# Side-chain swaps in a minibinder against a prolamin-like protein

The target is a prolamin-like domain-containing protein from Brassiceae.

Target sequence: MERKQIKAMFFILTMIMALVCHHQSEAISFVGRLKCVLDIRSVEGCVDAIKKATKGDSRGLDKQCCDAISGLTNDCLPIIFSGGPAIGLLVKAACTHKFDDVN

Starting binder: SMIDTIRALIKALKDLVEEAKKTKDKAIVSAAMNAMERVIDKLHYQALKKEHSKKEKKMLDELLRMLLRIAEDFEEFLEKFEAEQAEEDNN

This is the structural model for those sequences.
């Protein structure tokens, strides 16, 4: 009944929280973290554009930079975006609206 | 300079990684992992947060590639080291 479903949801949430904590410590390798940064830095002006976009100024986000950002994994987002992964998702969404409409 | 400081840390990290690989001592391996994380964080702060001249940006790219080589070597070792630990736990 409802109590059985609530217990199952709590167990699933507890497992998800444990996996998130464990994943945070082992999810991305040293190599993966370094490649995240090298990939972004390979695009001229993209680091500066990302810094401005984090502050709400997306004018520097050109096509090449947005292509590099769209290729970032979720594990790369907290590395590249100092405001946390939520900021990275917002910048990815801004790039999608700017250059890659999926209608 | 901060870039020279980071270069020295990368060289020291390489020596620590080599010691970890040589000894296979869990404490030294753990110290190397912690040191790697600290050096990565320091280098990423410089590479992403600070404004640099064109020359400094090139030097930072060199340091990122140096650290990447060390990280690749250490991760190859860690994969084997963790497999050996799993076998010991099964015995």
């Amino acid at each position: 009944m409802e109590r059985k479903q609530i217990k199952a949801m709590f167990f699933i949430l507890t497992m998800i929280m444990a996996l998130v904590c464990h994943h945070q410590s082992e999810a991305i390798s040293f190599v993966g973290r370094l490649k995240c940064v090298l990939d972004i830095r390979s695009v001229e002006g993209c680091v500066d554009a990302i810094k401005k976009a984090t502050k709400g100024d997306s004018r520097g986000l050109d096509k090449q930079c947005c292509d590099a950002i769209s290729g970032l994994t979720n594990d790369c987002l907290p590395i590249i975006f100092s405001g946390g992964p939520a900021i990275g998702l917002l910048v990815k969404a801004a790039c999608t609206h700017k250059f890659d409409d999926v209608n | 300079s901060m870039i020279d400081t980071i270069r020295a840390l990368i060289k020291a990290l390489k020596d620590l990684v080599e010691e970890a690989k040589k000894t296979k001592d869990k404490a030294i391996v753990s110290a190397a992992m912690n040191a790697m994380e600290r050096v990565i964080d320091k280098l990423h702060y410089q590479a992403l947060k600070k404004e640099h001249s064109k020359k400094e940006k090139k030097m930072l790219d060199e340091l990122l590639r140096m650290l990447l080589r060390i990280a690749e070597d250490f991760e190859e070792f860690l994969e084997k080291f963790e497999a050996e630990q799993a076998e010991e736990d099964n015995n």

All structures and binding effects described here are computed rather than measured.

## 1. Lys57Glu and Leu67Lys

Binder Lys57 hydrogen-bonds to target Arg41 through backbone, and binder Leu67 rests against target Leu34. Swapping both is predicted to be severely damaging, so the starting design remains the incumbent. No reliable complex emerges; a charge beside the target's leucine may be costly, but the swaps are not separated.

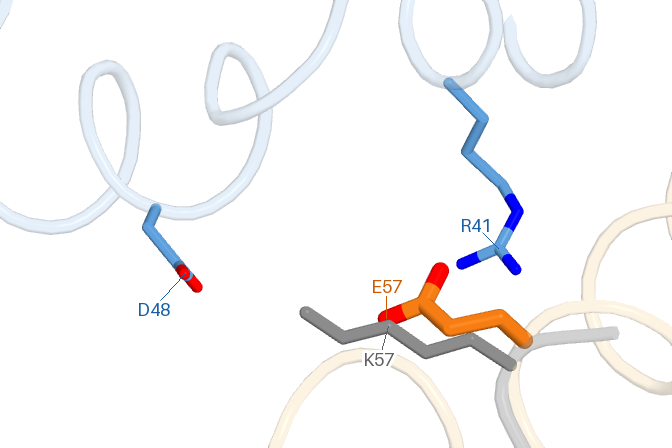
Lys57Glu near target Arg41 and Asp48, overlaid on the earlier pose, with the old side chain gray, the new one orange and target residues blue. The close-ups each come from a single predicted structure, whose polar contacts are dashed; a bond that most other predictions lack is treated as absent in the text.

## 2. Asp61Asn and Glu75Trp

Binder Asp61 forms a salt bridge with target Arg41, while binder Glu75 touches target Phe30 and Val31 and hydrogen-bonds to their backbone. This design underperforms badly in silico and is dropped. Its placement is uncertain, plausibly because both acidic anchors are gone.

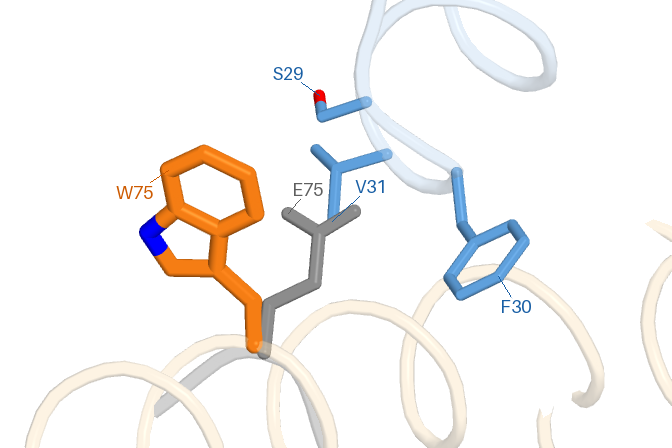
Glu75Trp with target Ser29, Phe30 and Val31, overlaid on the earlier pose.

## 3. Ile40Ala and Phe74Leu

Binder Ile40 contacts target Phe30 and Leu34, and binder Phe74 also meets Phe30. Together the swaps are expected to reduce affinity sharply, and neither is kept. The model finds no dependable binding mode, perhaps because smaller side chains leave Phe30 poorly covered.

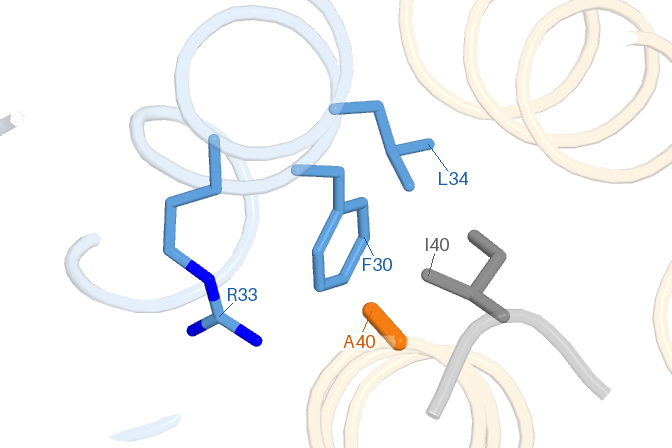
Ile40Ala with target Phe30, Arg33 and Leu34.

## 4. Leu48Met and Leu64Gln

Binder Leu48 touches target Val37, and binder Leu64 lies against target Val37, Leu38 and Arg41. The modelled interface deteriorates, and the incumbent stands. Met48 extends to target Val47 and Ile80, while Gln64 keeps Leu38 and hydrogen-bonds to Arg41 but gives up Val37. A polar amide may suit this greasy patch poorly, though contacts also shift elsewhere.

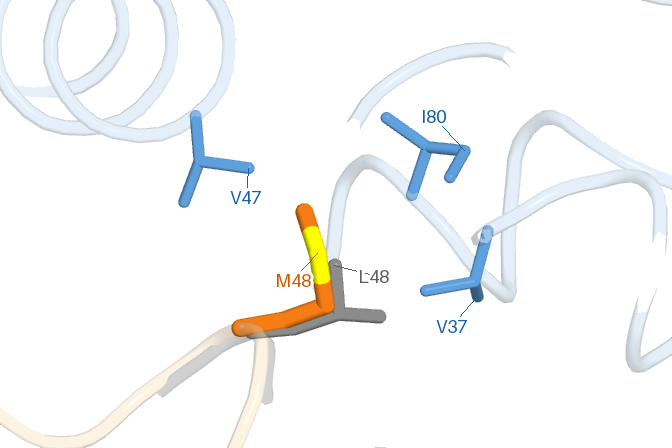
Leu48Met with target Val37, Val47 and Ile80, the old binder overlaid on the new pose.

## 5. Glu37Asp

Binder Glu37 makes a salt bridge with target Arg33. Shortening it is predicted to improve binding, and this design becomes the incumbent. Asp37 retains the bridge, and binder Ile40 now touches Arg33 too, suggesting that the shorter acid holds the arginine closer.

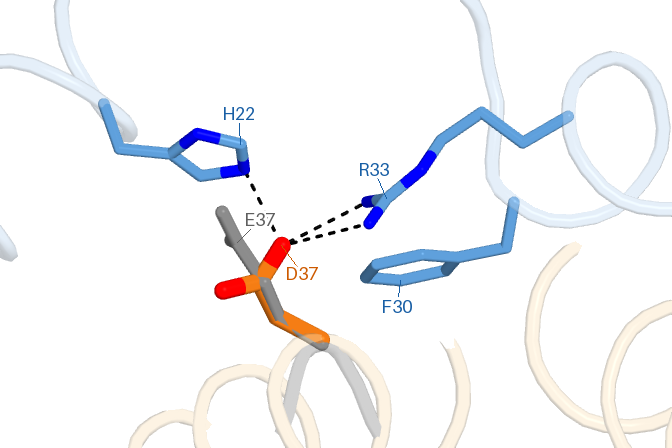
Glu37Asp with target His22, Phe30 and Arg33, the old binder overlaid on the new pose.

## 6. Leu68Lys and Glu75Met

Binder Leu68 sits against target Val31, Leu34 and Lys35, and binder Glu75 bonds to the backbone of target Phe30 and Val31. The pair is predicted to impair binding greatly and is discarded. No trustworthy pose results. Either swap could be responsible: lysine brings charge to a largely nonpolar site, and methionine cannot replace the carboxylate's hydrogen bonds.

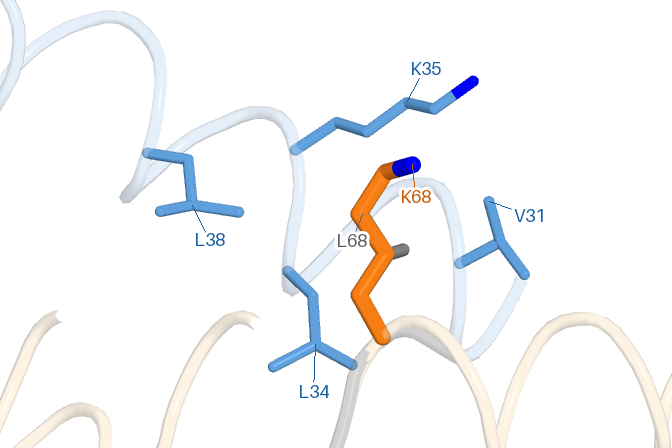
Leu68Lys with target Val31, Leu34, Lys35 and Leu38, overlaid on the earlier pose.

## 7. His44Gln and Lys57Asp

Binder His44 contacts target Arg33, Leu34 and Val37; binder Lys57 has its backbone bond to target Arg41 and, in the incumbent, a salt bridge to target Asp48. The new design outperforms the incumbent in silico and replaces it. Gln44 touches target Ile79, and Asp57 keeps the backbone bond while pairing its charge with Arg41. That pairing may help, but neither swap is tested alone.

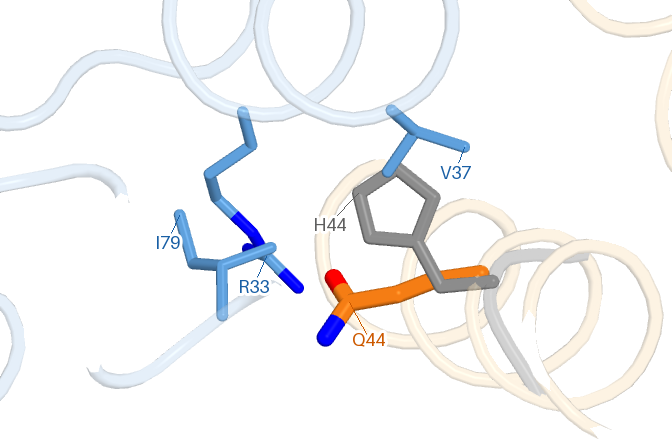
His44Gln with target Arg33, Val37 and Ile79, the old binder overlaid on the new pose.

## 8. Met36Trp

Binder Met36 leans on target Phe30. Tryptophan here is predicted to be highly damaging, so methionine stays. Trp36 still touches Phe30, and the contacts do not explain the loss; the rigid ring may fit less well than a flexible chain.

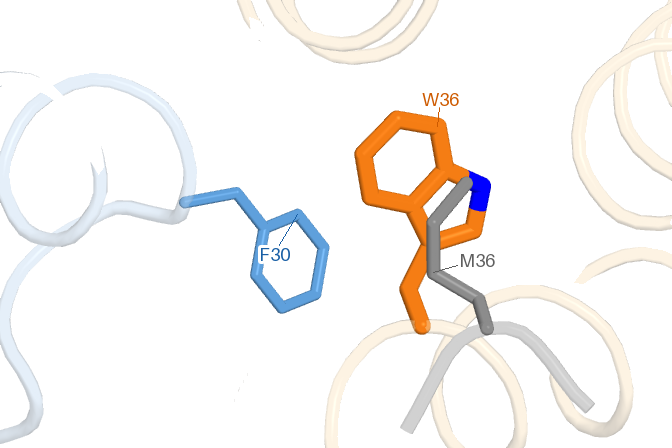
Met36Trp with target Phe30.

## 9. Leu9Gln and Lys49Asn

Binder Leu9, in the first helix, has no persistent target contact, and binder Lys49 only grazes target Lys51. The swaps are predicted to be advantageous, and both pass into the new incumbent. Contacts are essentially unchanged and offer no explanation, although removing a positive charge near Lys51 might ease repulsion.

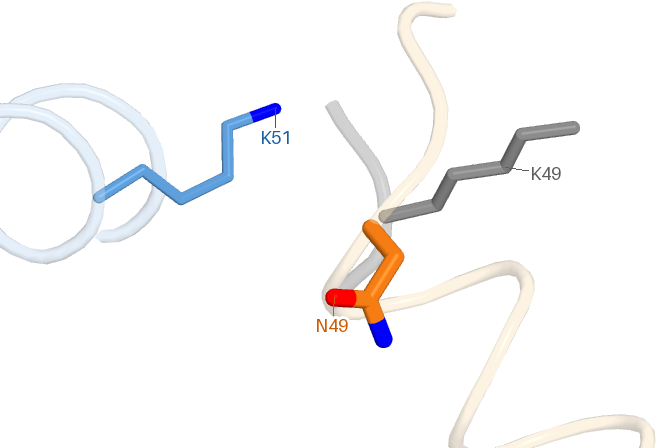
Lys49Asn with target Lys51.

## 10. Leu48Lys

Binder Leu48 now lies against target Val37 and Ile80. A large drop in affinity is expected with lysine, and leucine is retained. Lys48 trades that packing for a hydrogen bond to the backbone of target Ile79, probably poor compensation for lost hydrophobic contact.

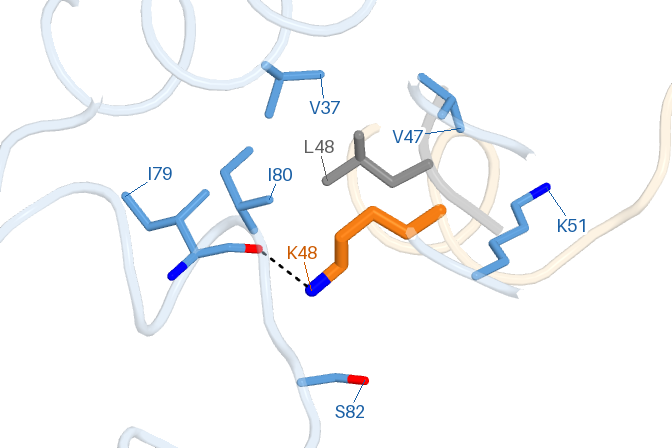
Leu48Lys with target Val37, Val47, Lys51, Ile79, Ile80 and Ser82.

## 11. Leu68Phe

Binder Leu68 contacts target Val31, Leu34 and Lys35. Phenylalanine is predicted to be tolerated, with no clear gain, so the incumbent is unchanged. Phe68 keeps these partners and reaches target Leu38, which binder Arg65 ceases to touch. The site appears to accept a larger hydrophobic group.

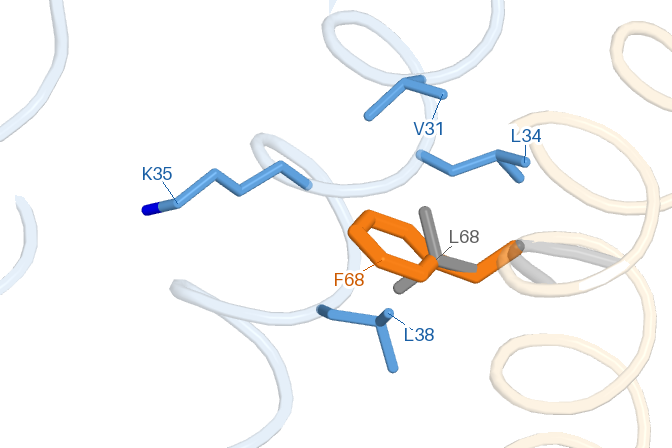
Leu68Phe with target Val31, Leu34, Lys35 and Leu38, the old binder overlaid on the new pose.

## 12. Asp57Lys and Leu60Val

Binder Asp57 holds target Arg41 by a backbone bond and a salt bridge, while binder Leu60 merely brushes it. The design performs about as well as the incumbent in silico and is not adopted. Lys57 keeps only the backbone bond, and Val60 settles against Arg41. Either the bridge matters little or the new packing offsets its loss.

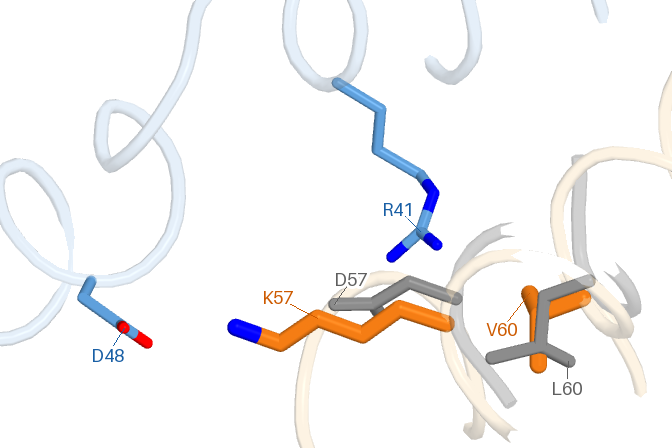
Asp57Lys and Leu60Val with target Arg41 and Asp48.

## 13. Ala47Met and Asn49Trp

Binder Ala47 touches target Arg41 and shares a backbone hydrogen bond with it; binder Asn49 skims target Lys51. With both enlarged, the modelled interface deteriorates markedly, and the swaps are rejected. Met47 adds target Val37, and Trp49 meets target Lys51, Phe81 and Ser82. However, binder Arg65 and Leu68 lose target Leu38 and Lys35, respectively, so the bulk may displace the binder.

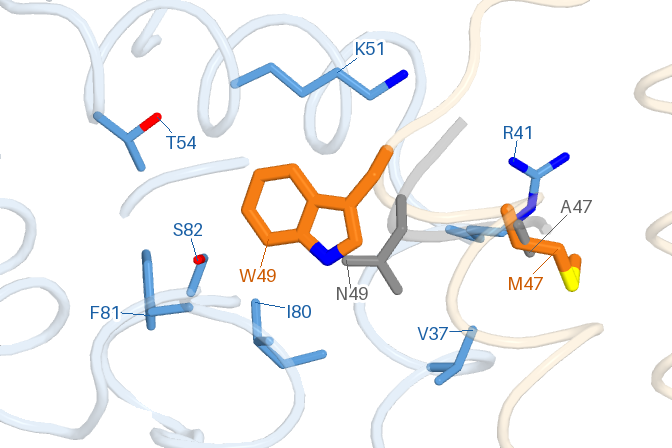
Ala47Met and Asn49Trp with target Val37, Arg41, Lys51, Thr54, Ile80, Phe81 and Ser82.

## 14. Ala47Trp and Ala71Trp

Binder Ala47 adjoins target Arg41, and binder Ala71 adjoins target Phe30. The double swap is predicted to impair binding severely, and both alanines remain. The complex cannot be modelled with confidence, possibly because one or both sites lack room for an indole ring.

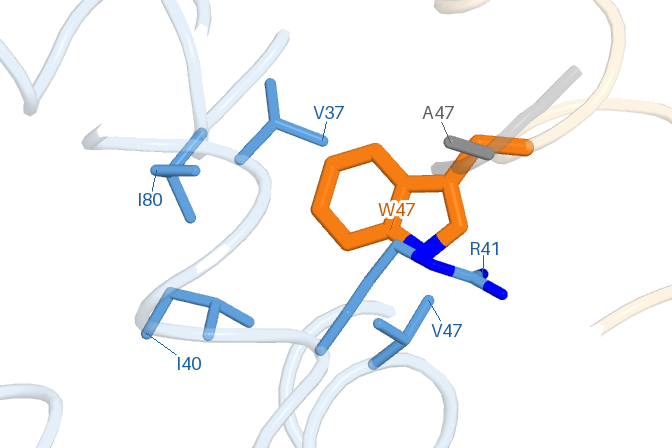
Ala47Trp with target Val37, Ile40, Arg41, Val47 and Ile80, overlaid on the earlier pose.

## 15. Lys42Ser

Binder Lys42 makes no lasting contact with the target. Serine leaves predicted binding about the same and is not carried forward. Ser42 is equally uninvolved, consistent with a position outside the interface.

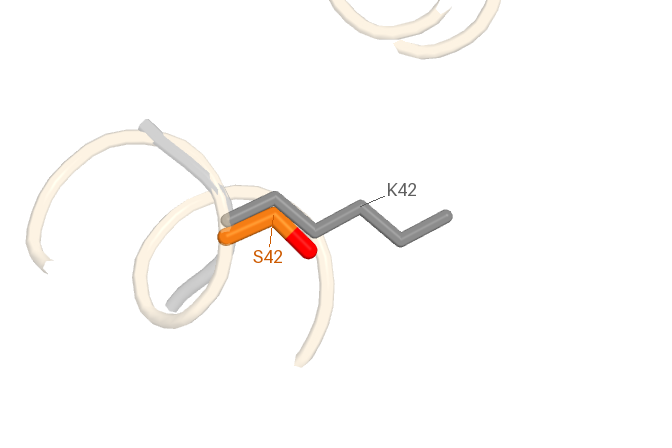
Lys42Ser, with no target residue near enough to draw.

## 16. Leu64Phe and Glu75Trp

Binder Leu64 covers target Val37 and Leu38, and binder Glu75 engages the backbone of target Phe30 and Val31. This design underperforms by a wide margin in silico, leaving the incumbent in place. Phe64 adds target Leu34, but Trp75 moves to target Gln24 and Ala27, and binder Ala47 loses its bond to target Arg41. The missing hydrogen bonds may outweigh the added packing.

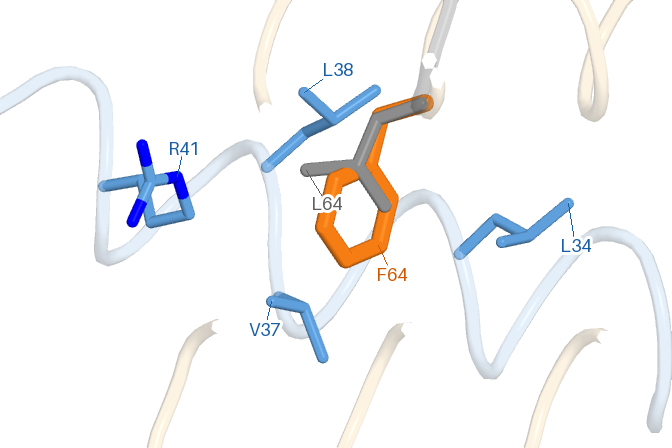
Leu64Phe with target Leu34, Val37, Leu38 and Arg41, the old binder overlaid on the new pose.

## 17. Leu48Glu and Glu75Asp

Binder Leu48 packs against target Val37 and Ile80, while binder Glu75 bonds to target Phe30 and Val31. The swaps are expected to reduce affinity substantially and are set aside. Asp75 preserves the glutamate's contacts, whereas Glu48 only grazes target Val47, Lys51, Ile79 and Ile80. Charge at binder position 48 is the likelier cause, given design 10, though the shorter acid may contribute.

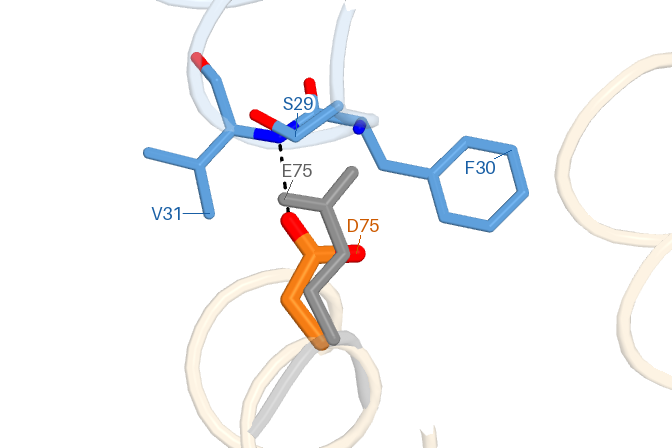
Glu75Asp with target Ser29, Phe30 and Val31, the old binder overlaid on the new pose.

## 18. Asp61Tyr

Binder Asp61 pairs with target Arg41. Tyrosine is predicted to be damaging, so aspartate is kept. Tyr61 rests on target Leu38 instead, and binder Asp57 loses its backbone bond to Arg41, suggesting that the acid helps hold this arginine in place.

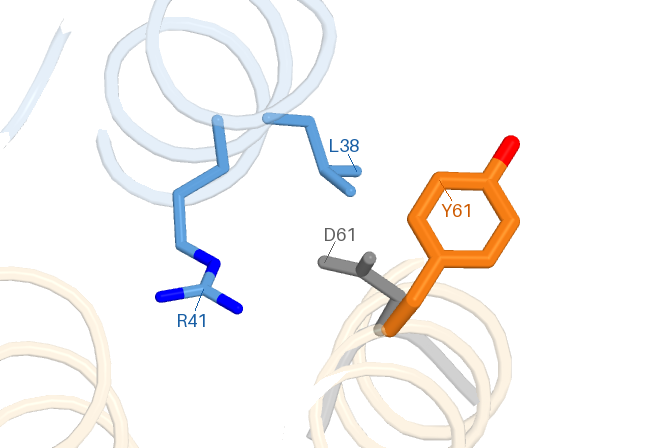
Asp61Tyr with target Leu38 and Arg41.

## The final design

The best design overall is design 9, which carries Leu9Gln, Glu37Asp, His44Gln, Lys49Asn and Lys57Asp. It far outperforms the starting binder in silico, and its interface is modelled with confidence.

Final binder: SMIDTIRAQIKALKDLVEEAKKTKDKAIVSAAMNAMDRVIDKLQYQALNKEHSKKEDKMLDELLRMLLRIAEDFEEFLEKFEAEQAEEDNN

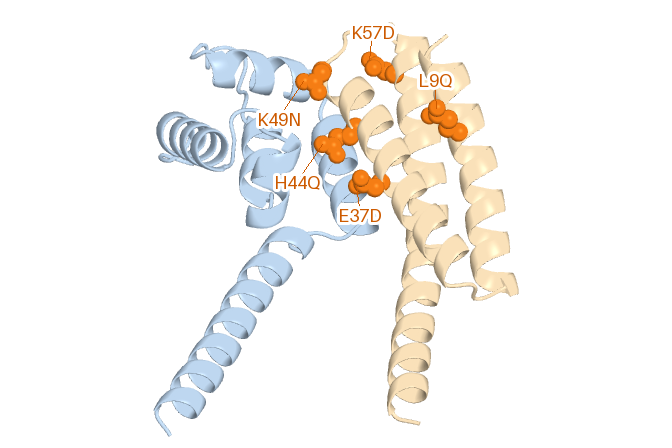
The final complex, with the target pale blue, the binder pale orange and side chains that differ from the start as orange spheres.

## What the target wants from a binder

The predictions favor hydrophobic cover, from the binder's second and third helices, over target Phe30, Val31, Leu34, Val37 and Leu38. Binder Met36, Ile40, Ala71 and Phe74 surround Phe30, and leucines 48, 64, 67 and 68 cover the aliphatic residues, with Leu48 also reaching target Ile80. Phenylalanine is tolerated at binder position 68, while alanine appears the safer choice at 47 and 71.

Around this core, the predictions favor acids. Binder Asp37 and Asp41 pair with target Arg33, and binder Asp61 and Asp57 with target Arg41, although Asp57 appears replaceable. Binder Glu75 bonds to the backbone of target Phe30 and Val31; every design replacing it fares much worse, but always with a second swap.

The models argue most directly against lysine at binder position 48, tryptophan at 36 and tyrosine at 61. Paired swaps suggest also avoiding polar or charged groups on the hydrophobic face, thinner cover over target Phe30, and bulk at the alanine sites, even when it adds contacts.